# Designing a minibinder against bacterial purine nucleoside phosphorylase

The target is a bacterial purine nucleoside phosphorylase.

Target sequence: MKKKLLISSCLIGENVKYNGKNNLIDLTQLREKYELIPFCPEVAGGLPTPRPPSEIISTTPLKLINCQGEDVTDNFIKGAKKTVDLVKKEGIKKALLKANSPSCSSTFVYDGTFSGKLIKGKGVTTLFLEEIGVEVFDENSKFWL

Starting binder, the first reference: KISKKEKEELLEINREVAKRILRILLKLYEKAKSEEEHEKIYEIMLENNEKISKIREIIEKLQ

Here is the predicted structure of the unmutated complex.
């Protein structure tokens, strides 16, 4: 039995990005090594597709705003909570989540100014997963190759 | 009145409290077995995050 890997739904071709598109990557070697369990924390947290893009304002306290100025913090927390529920239910220990996402990133996030500037930081879902011992990687890590 | 240094110290304490409370709540969430317990902890996460935000606002307005 292959080990299960949590993966951002957009990386397997689901049209759940804020703009309604996807971020499909080459899944050939991932599927050889893992059973892929797709999930989109932003959609699970009640955000629509398409939606205004969001950036992290703060992680302490958690605060996220979309580009229209709406506070979407509770949606991101709900999605992160549901992701924790899924990884516990399925026994998942490792996740491949989309880089630069305010929910999923493990490396860089946009700085909250909607100017395209990236800073070191982690998305809300990644913060939750790492606290419970799940390893989180992004697609740039190429850890499966 | 409060010095700029004292204000920054309070902001740092508030940030550290926010981090530690979230860590506790996630560990409790991981250990909880019932959906009722999960929902209570989730509600506490939201309430605590709001309180931390309000405390930050008060500190930032201090002169």
């Amino acid at each position: 039995m292959k080990k299960k890997l949590l993966i951002s739904s957009c990386l397997i071709g689901e049209n759940v990005k804020y703009n309604g598109k996807n971020n499909l990557i080459d899944l050939t070697q991932l599927r050889e090594k893992y059973e892929l369990i797709p999930f989109c924390p932003e959609v699970a947290g009640g955000l629509p597709t398409p939606r205004p893009p969001s950036e992290i304002i703060s992680t302490t306290p958690l605060k996220l705003i979309n580009c229209q100025g709406e506070d979407v913090t509770d949606n991101f927390i709900k999605g992160a909570k549901k992701t924790v529920d899924l990884v516990k239910k399925e026994g998942i220990k490792k996740a491949l989540l989309k880089a630069n996402s305010p929910s999923c990133s493990s490396t860089f996030v946009y700085d909250g100014t909607f100017s395209g500037k990236l800073i070191k930081g982690k998305g809300v879902t990644t913060l939750f997963l790492e606290e419970i011992g799940v390893e989180v990687f992004d697609e740039n890590s190429k850890f499966w190759l | 009145k409060i010095s700029k240094k004292e204000k920054e110290e309070l902001l740092e304490i508030n940030r550290e409290v926010a981090k530690r409370i979230l860590r506790i709540l996630l560990k409790l969430y991981e250990k909880a077995k019932s959906e009722e317990e999960h929902e209570k902890i989730y509600e506490i996460m939201l309430e605590n995050n709001e309180k931390i935000s309000k405390i930050r606002e008060i500190i930032e307005k201090l002169q």

All structures and binding outcomes here are computed predictions, not measurements.

## 1. Positions 49 and 56

Replacing N with F at position 49 and R with L at position 56 renders the binder less potent in predicted binding. In the reference, N49 on the binder's second helix rests against target loop residue L62 and hydrogen-bonds to its backbone, while R56 only grazes the target's S58 and P61. Phenylalanine cannot supply that bond, a plausible cost, but the candidate has no reliable bound model and the two effects cannot be separated.

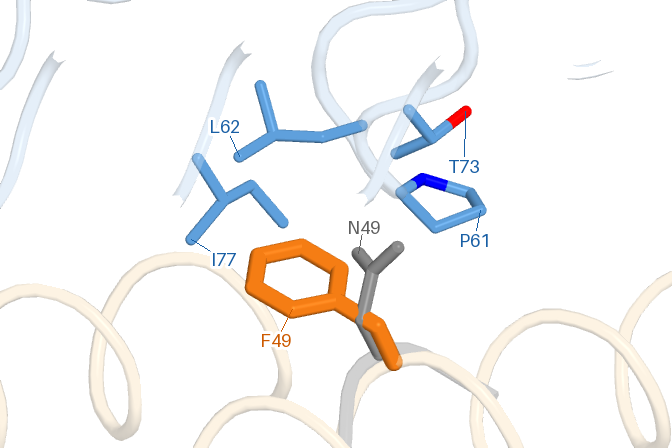
N to F at position 49, overlaid on the reference pose, with the old side chain gray, the new one orange and target P61, L62, T73 and I77 blue. Dashes in these pictures mark polar contacts in a single prediction; a bond that most other predictions lack is treated as absent in the text.

## 2. Positions 46 and 52

When you change L to A at position 46 and I to K at position 52, predicted affinity falls. These second-helix residues originally cover target I77 and P61, respectively. The new contacts are uncertain, but shortening one hydrophobic side chain and adding charge at the other probably erodes that packing.

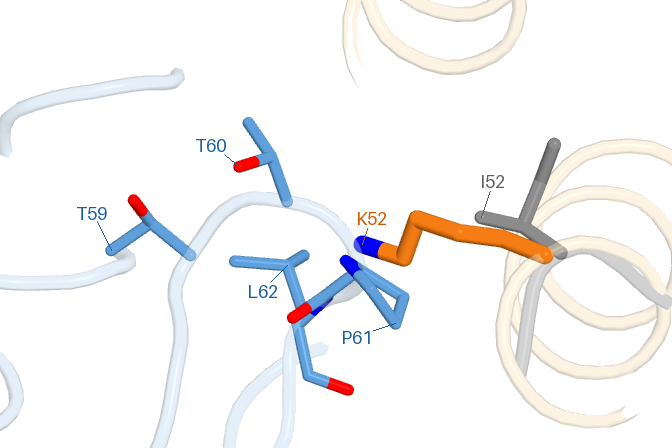
I to K at position 52, overlaid on the reference pose beside target T59, T60, P61 and L62.

## 3. Position 56

In the variant with R to Q at position 56, the binder's modelled hold on the target is much stronger. Arginine brushes target S58 and P61, and glutamine brushes T60 and P61, so the contacts do little to explain the gain. A shorter, neutral side chain may sit more comfortably beside this loop. This candidate becomes the reference.

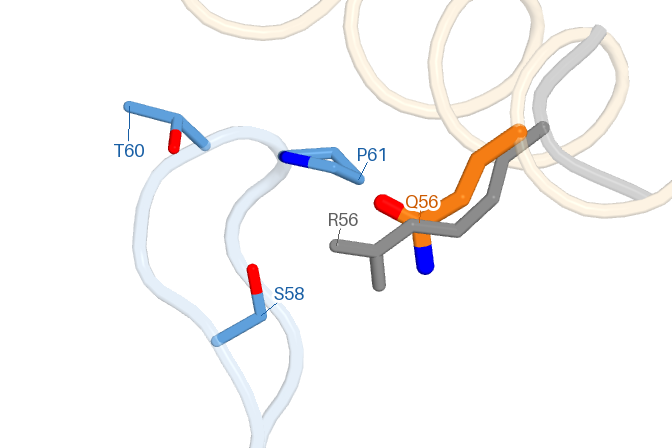
R to Q at position 56, with target S58, T60 and P61.

## 4. Position 49

With N to K at position 49, predicted binding comes out far weaker than for the reference. No dependable bound arrangement emerges. Lysine can donate hydrogen bonds, but it is longer than asparagine and charged, so it probably cannot reproduce the close fit to the backbone of target L62.

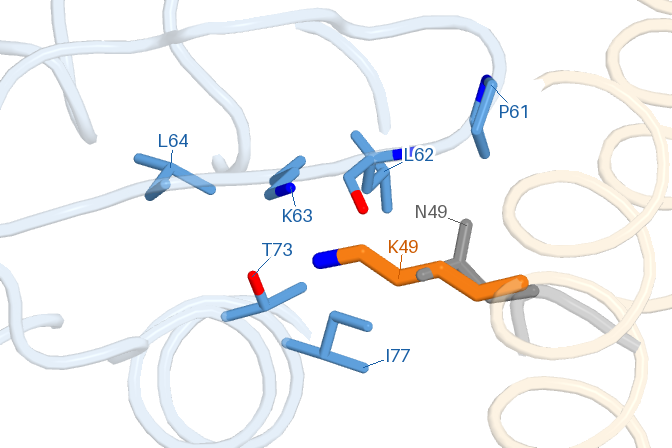
N to K at position 49, overlaid on the reference pose near target P61 through L64, T73 and I77.

## 5. Positions 45 and 53

Introduced together, M to I at position 45 and S to L at position 53 improve the computed affinity. On the second helix, M45 lies against target F128, whereas I45 only skims I77 and F128. Position 53 moves the other way: serine hardly reaches target P61, while leucine settles against P61 and K63.

Elsewhere, binder A18 and K19 pick up contacts with target P61 and T60, respectively, and the backbone of binder Y29 bonds to target K88. Better nonpolar coverage of the loop may explain the gain, though neither replacement is tested alone. Both carry forward.

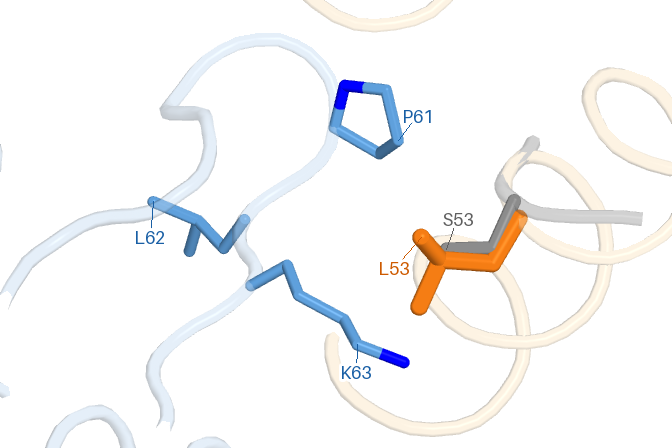
S to L at position 53, with target P61, L62 and K63.

## 6. Position 29

Changing Y to N at position 29 renders the binder far less potent in the prediction. Tyrosine, on the first helix, spans K81, V84 and D85 of a target helix and hydrogen-bonds to D85. Asparagine bonds to K81 and D85 but packs only against K81. Backbone bonds from binder positions 29 and 32 to target K88 disappear, as does the packing of binder A18 against the loop. Polar bonds apparently cannot substitute for the ring's broad surface.

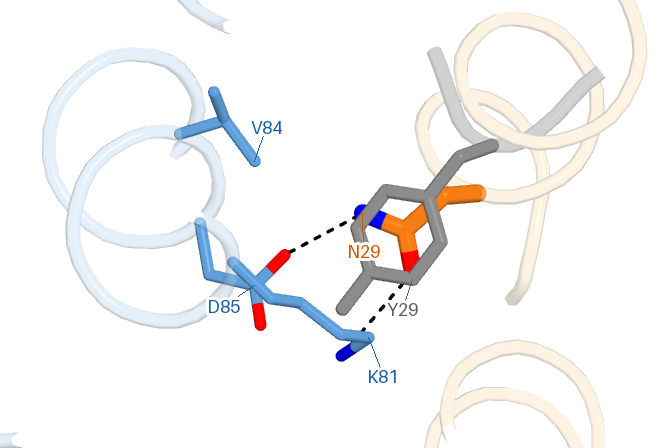
Y to N at position 29, with target K81, V84 and D85.

## 7. Position 53

When you change L to P at position 53, expected affinity falls sharply. Leucine covers target P61 and K63, while the proline candidate cannot be placed with confidence. Proline lacks both leucine's reach and the backbone NH that a helix uses for hydrogen bonding, so it may also distort the second helix.

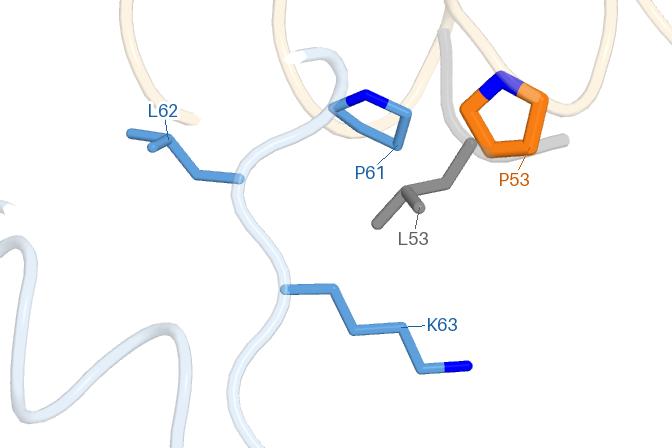
L to P at position 53, with target P61, L62 and K63.

## 8. Position 30

In the variant with E to W at position 30, the binder's predicted hold is stronger. Glutamate, on the first helix, contacts target I132 and bonds through its backbone to K88. Tryptophan keeps both interactions and adds packing against target V84 and K88, suggesting that its large ring suits this partly nonpolar patch. Binder K27 also gains a salt bridge to target E131, while binder Y42 loses its packing against I77. This candidate becomes the reference.

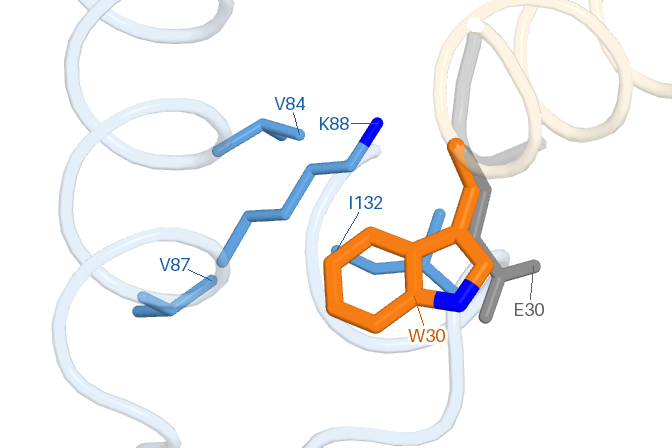
E to W at position 30, with target V84, V87, K88 and I132.

## 9. Position 15

With R to Q at position 15, computed binding comes out about equal to the reference. Both side chains reach from the first helix to lean on target T60, so this contact seems not to need a positive charge. The reference keeps R15.

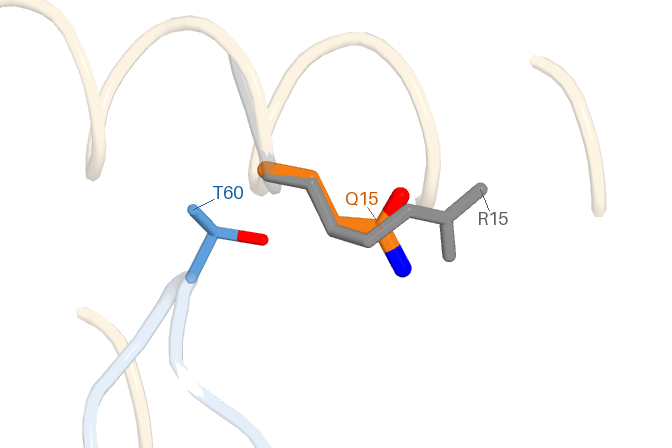
R to Q at position 15, with target T60.

## 10. Position 15

Introduced into the binder, R to N at position 15 conserves the predicted affinity. Asparagine is shorter still than glutamine, yet it meets target T60 as arginine does. Length appears to matter little among these polar residues, and the reference stays as it is.

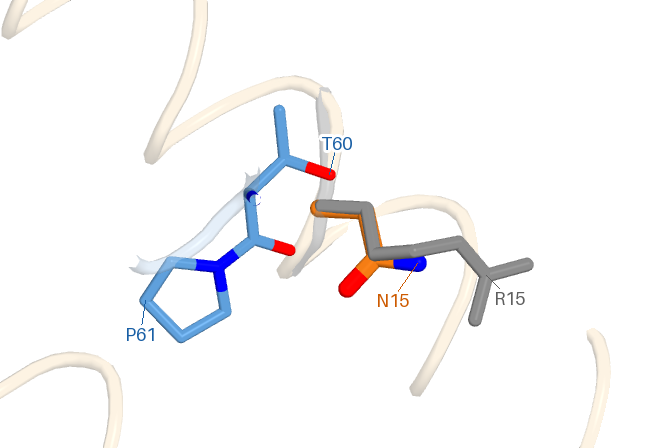
R to N at position 15, with target T60 and P61.

## 11. Position 23

Changing R to H at position 23 renders the binder neither more nor less potent in the model. This first-helix arginine forms a salt bridge with target E131. Histidine keeps the packing there and makes a hydrogen bond instead, while binder K27 loses its own bridge to E131. Ion pairing here therefore looks dispensable, although R23 is retained.

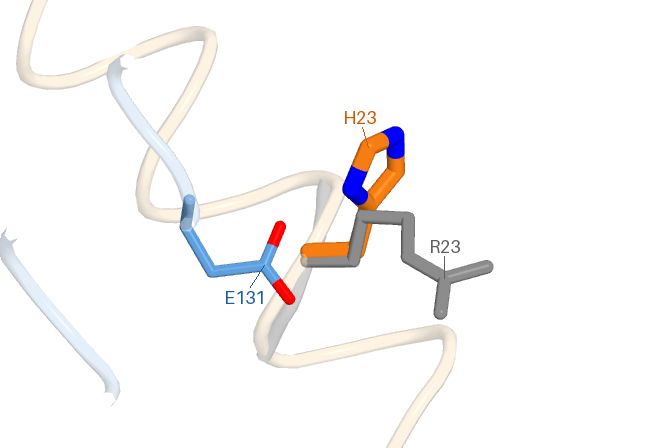
R to H at position 23, with target E131.

## 12. Positions 18 and 39

When you change A to M at position 18 and E to W at position 39, predicted affinity drops steeply. The first helix's small A18 fits against target T60 and P61, while E39 on the second helix scarcely reaches target K81. Methionine may crowd the loop, but without a trustworthy bound model or separate tests, either bulky replacement could be responsible.

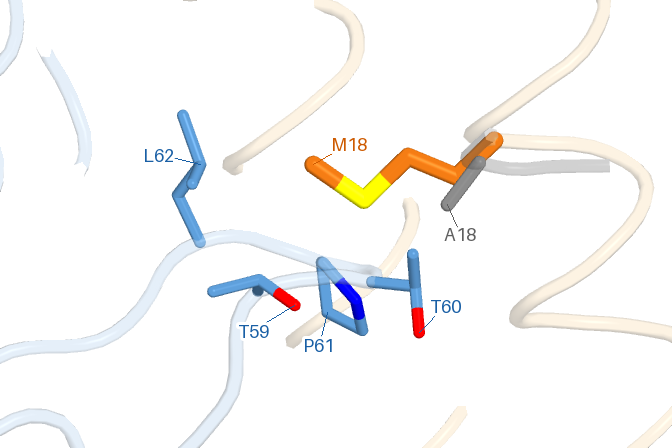
A to M at position 18, overlaid on the reference pose beside target T59, T60, P61 and L62.

## 13. Position 45

In the variant with I to D at position 45, the binder's computed hold is much weaker. Isoleucine makes only glancing contact with target I77, so lost packing alone hardly explains this. The candidate's placement is unresolved, but a carboxylate near hydrophobic target I77 and F128 would probably be costly to shield from water.

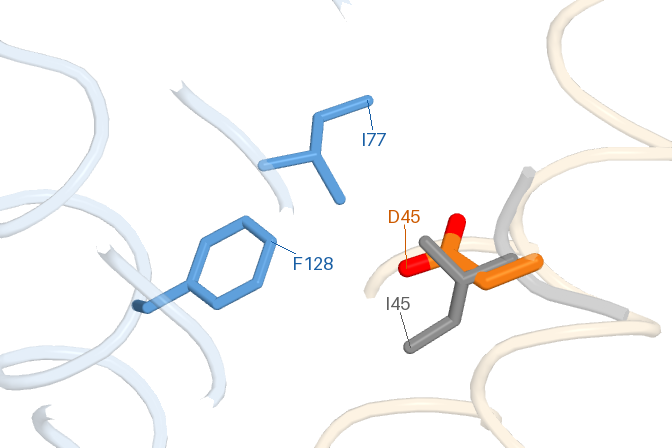
I to D at position 45, overlaid on the reference pose near target I77 and F128.

## 14. Positions 19 and 42

With K to S at position 19 and Y to D at position 42, modelled binding comes out far weaker than for the reference. Binder K19 rests on target T60, and Y42 on the second helix lies across target K78 and K81. The candidate yields no convincing complex. Both replacements remove packing surface, which may outweigh any attraction between aspartate and the target's lysines.

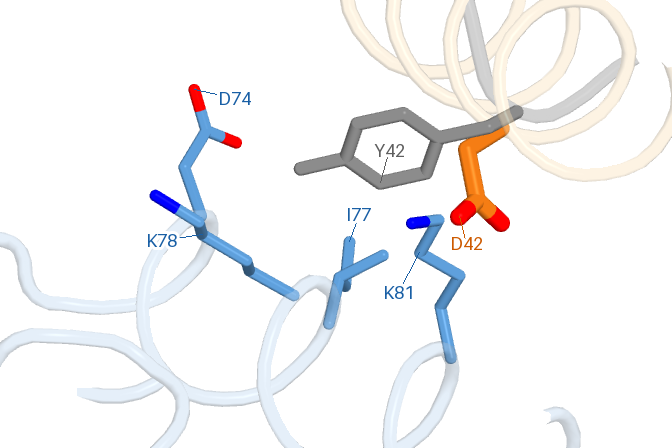
Y to D at position 42, overlaid on the reference pose near target D74, I77, K78 and K81.

## 15. Position 31

Introduced into the binder, K to Y at position 31 leaves expected affinity about the same. Either residue, at the end of the first helix, only grazes target K88. Binder K27 trades its salt bridge with target E131 for a bond to that residue's backbone, and binder Y29 loses its backbone bond to K88. A ring seems to have little to cover here, and K31 stays.

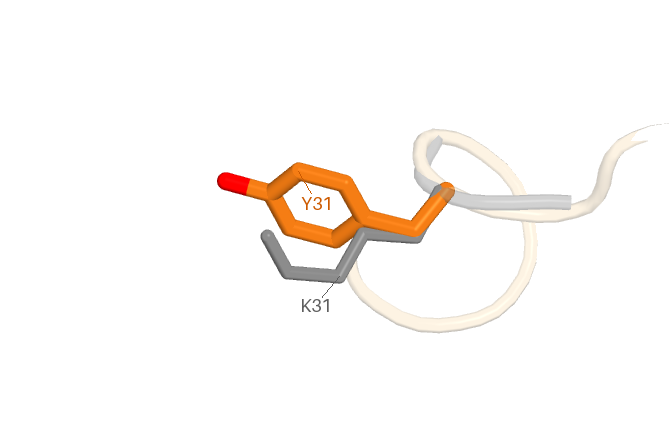
K to Y at position 31, with no target residue close enough to draw.

## 16. Position 42

Changing Y to R at position 42 renders the binder far less potent in predicted binding. Tyrosine lies against target K78 and K81, where arginine would bring like charges together. Its contacts cannot be assigned reliably, but since the candidate carrying aspartate here also fares poorly, loss of the ring may be a shared cause.

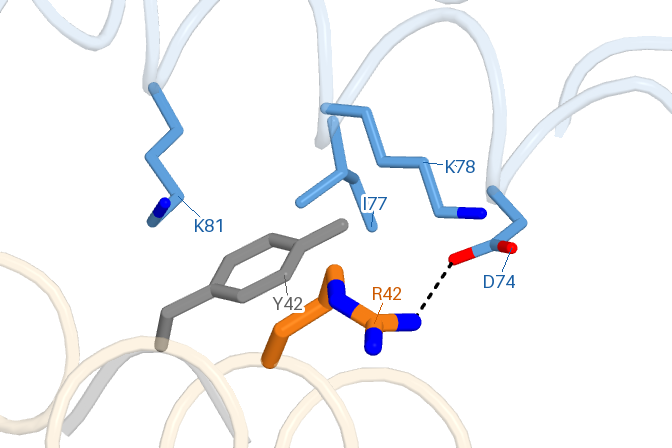
Y to R at position 42, with target D74, I77, K78 and K81.

## 17. Positions 27 and 49

When you change K to N at position 27 and N to L at position 49, computed affinity falls a long way. The reference pairs K27 with target E131 and N49 with the backbone of target L62, while the candidate's binding mode is uncertain. Candidates 11 and 15 lose the K27 bridge harmlessly, so leucine's inability to make a side-chain hydrogen bond is the likelier, though unproven, cause.

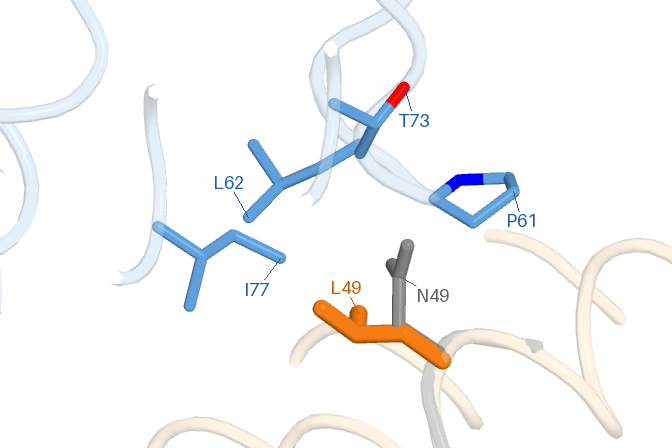
N to L at position 49, overlaid on the reference pose near target P61, L62, T73 and I77.

## The best design and what the target favors

Candidate 8 ranks best, with predicted binding far stronger than the starting binder's and a confidently modelled interface. It carries E to W at position 30, M to I at position 45, S to L at position 53 and R to Q at position 56.

Final sequence: KISKKEKEELLEINREVAKRILRILLKLYWKAKSEEEHEKIYEIILENNEKILKIQEIIEKLQ

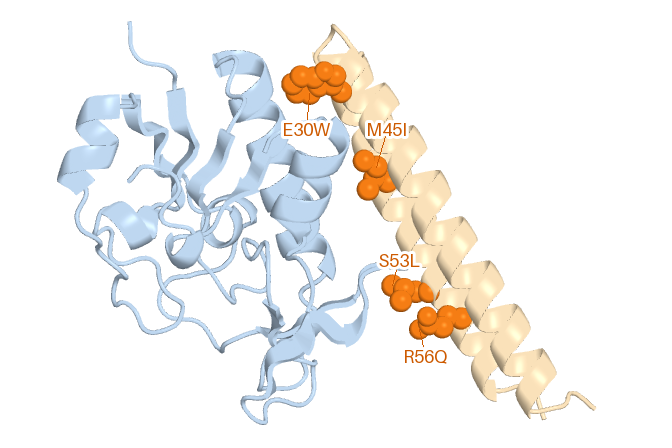
The final complex, with the target pale blue, the binder pale orange and side chains that differ from the start as orange spheres.

Against the target's helices, the predictions favor broad aromatic side chains: binder Y29 on K81, V84 and D85, binder W30 on V84, K88 and I132, and binder Y42 on K78 and K81. Hydrophobic binder residues accompany them, with L22 and L26 against target F128, and I45 and L46 near target I77.

Along the target loop from T60 to K63, they favor asparagine at binder position 49 for its bond to the backbone, and glutamine over arginine at 56. A small residue at 18 and nonpolar ones at 52 and 53 also appear preferred, though that evidence comes mostly from paired replacements. Positions 15, 23 and 31 tolerate the alternatives tried without benefiting.

The predictions argue against giving up the rings at 29 and 42, replacing N49, placing a negative charge at 45, or putting proline into the helix at 53.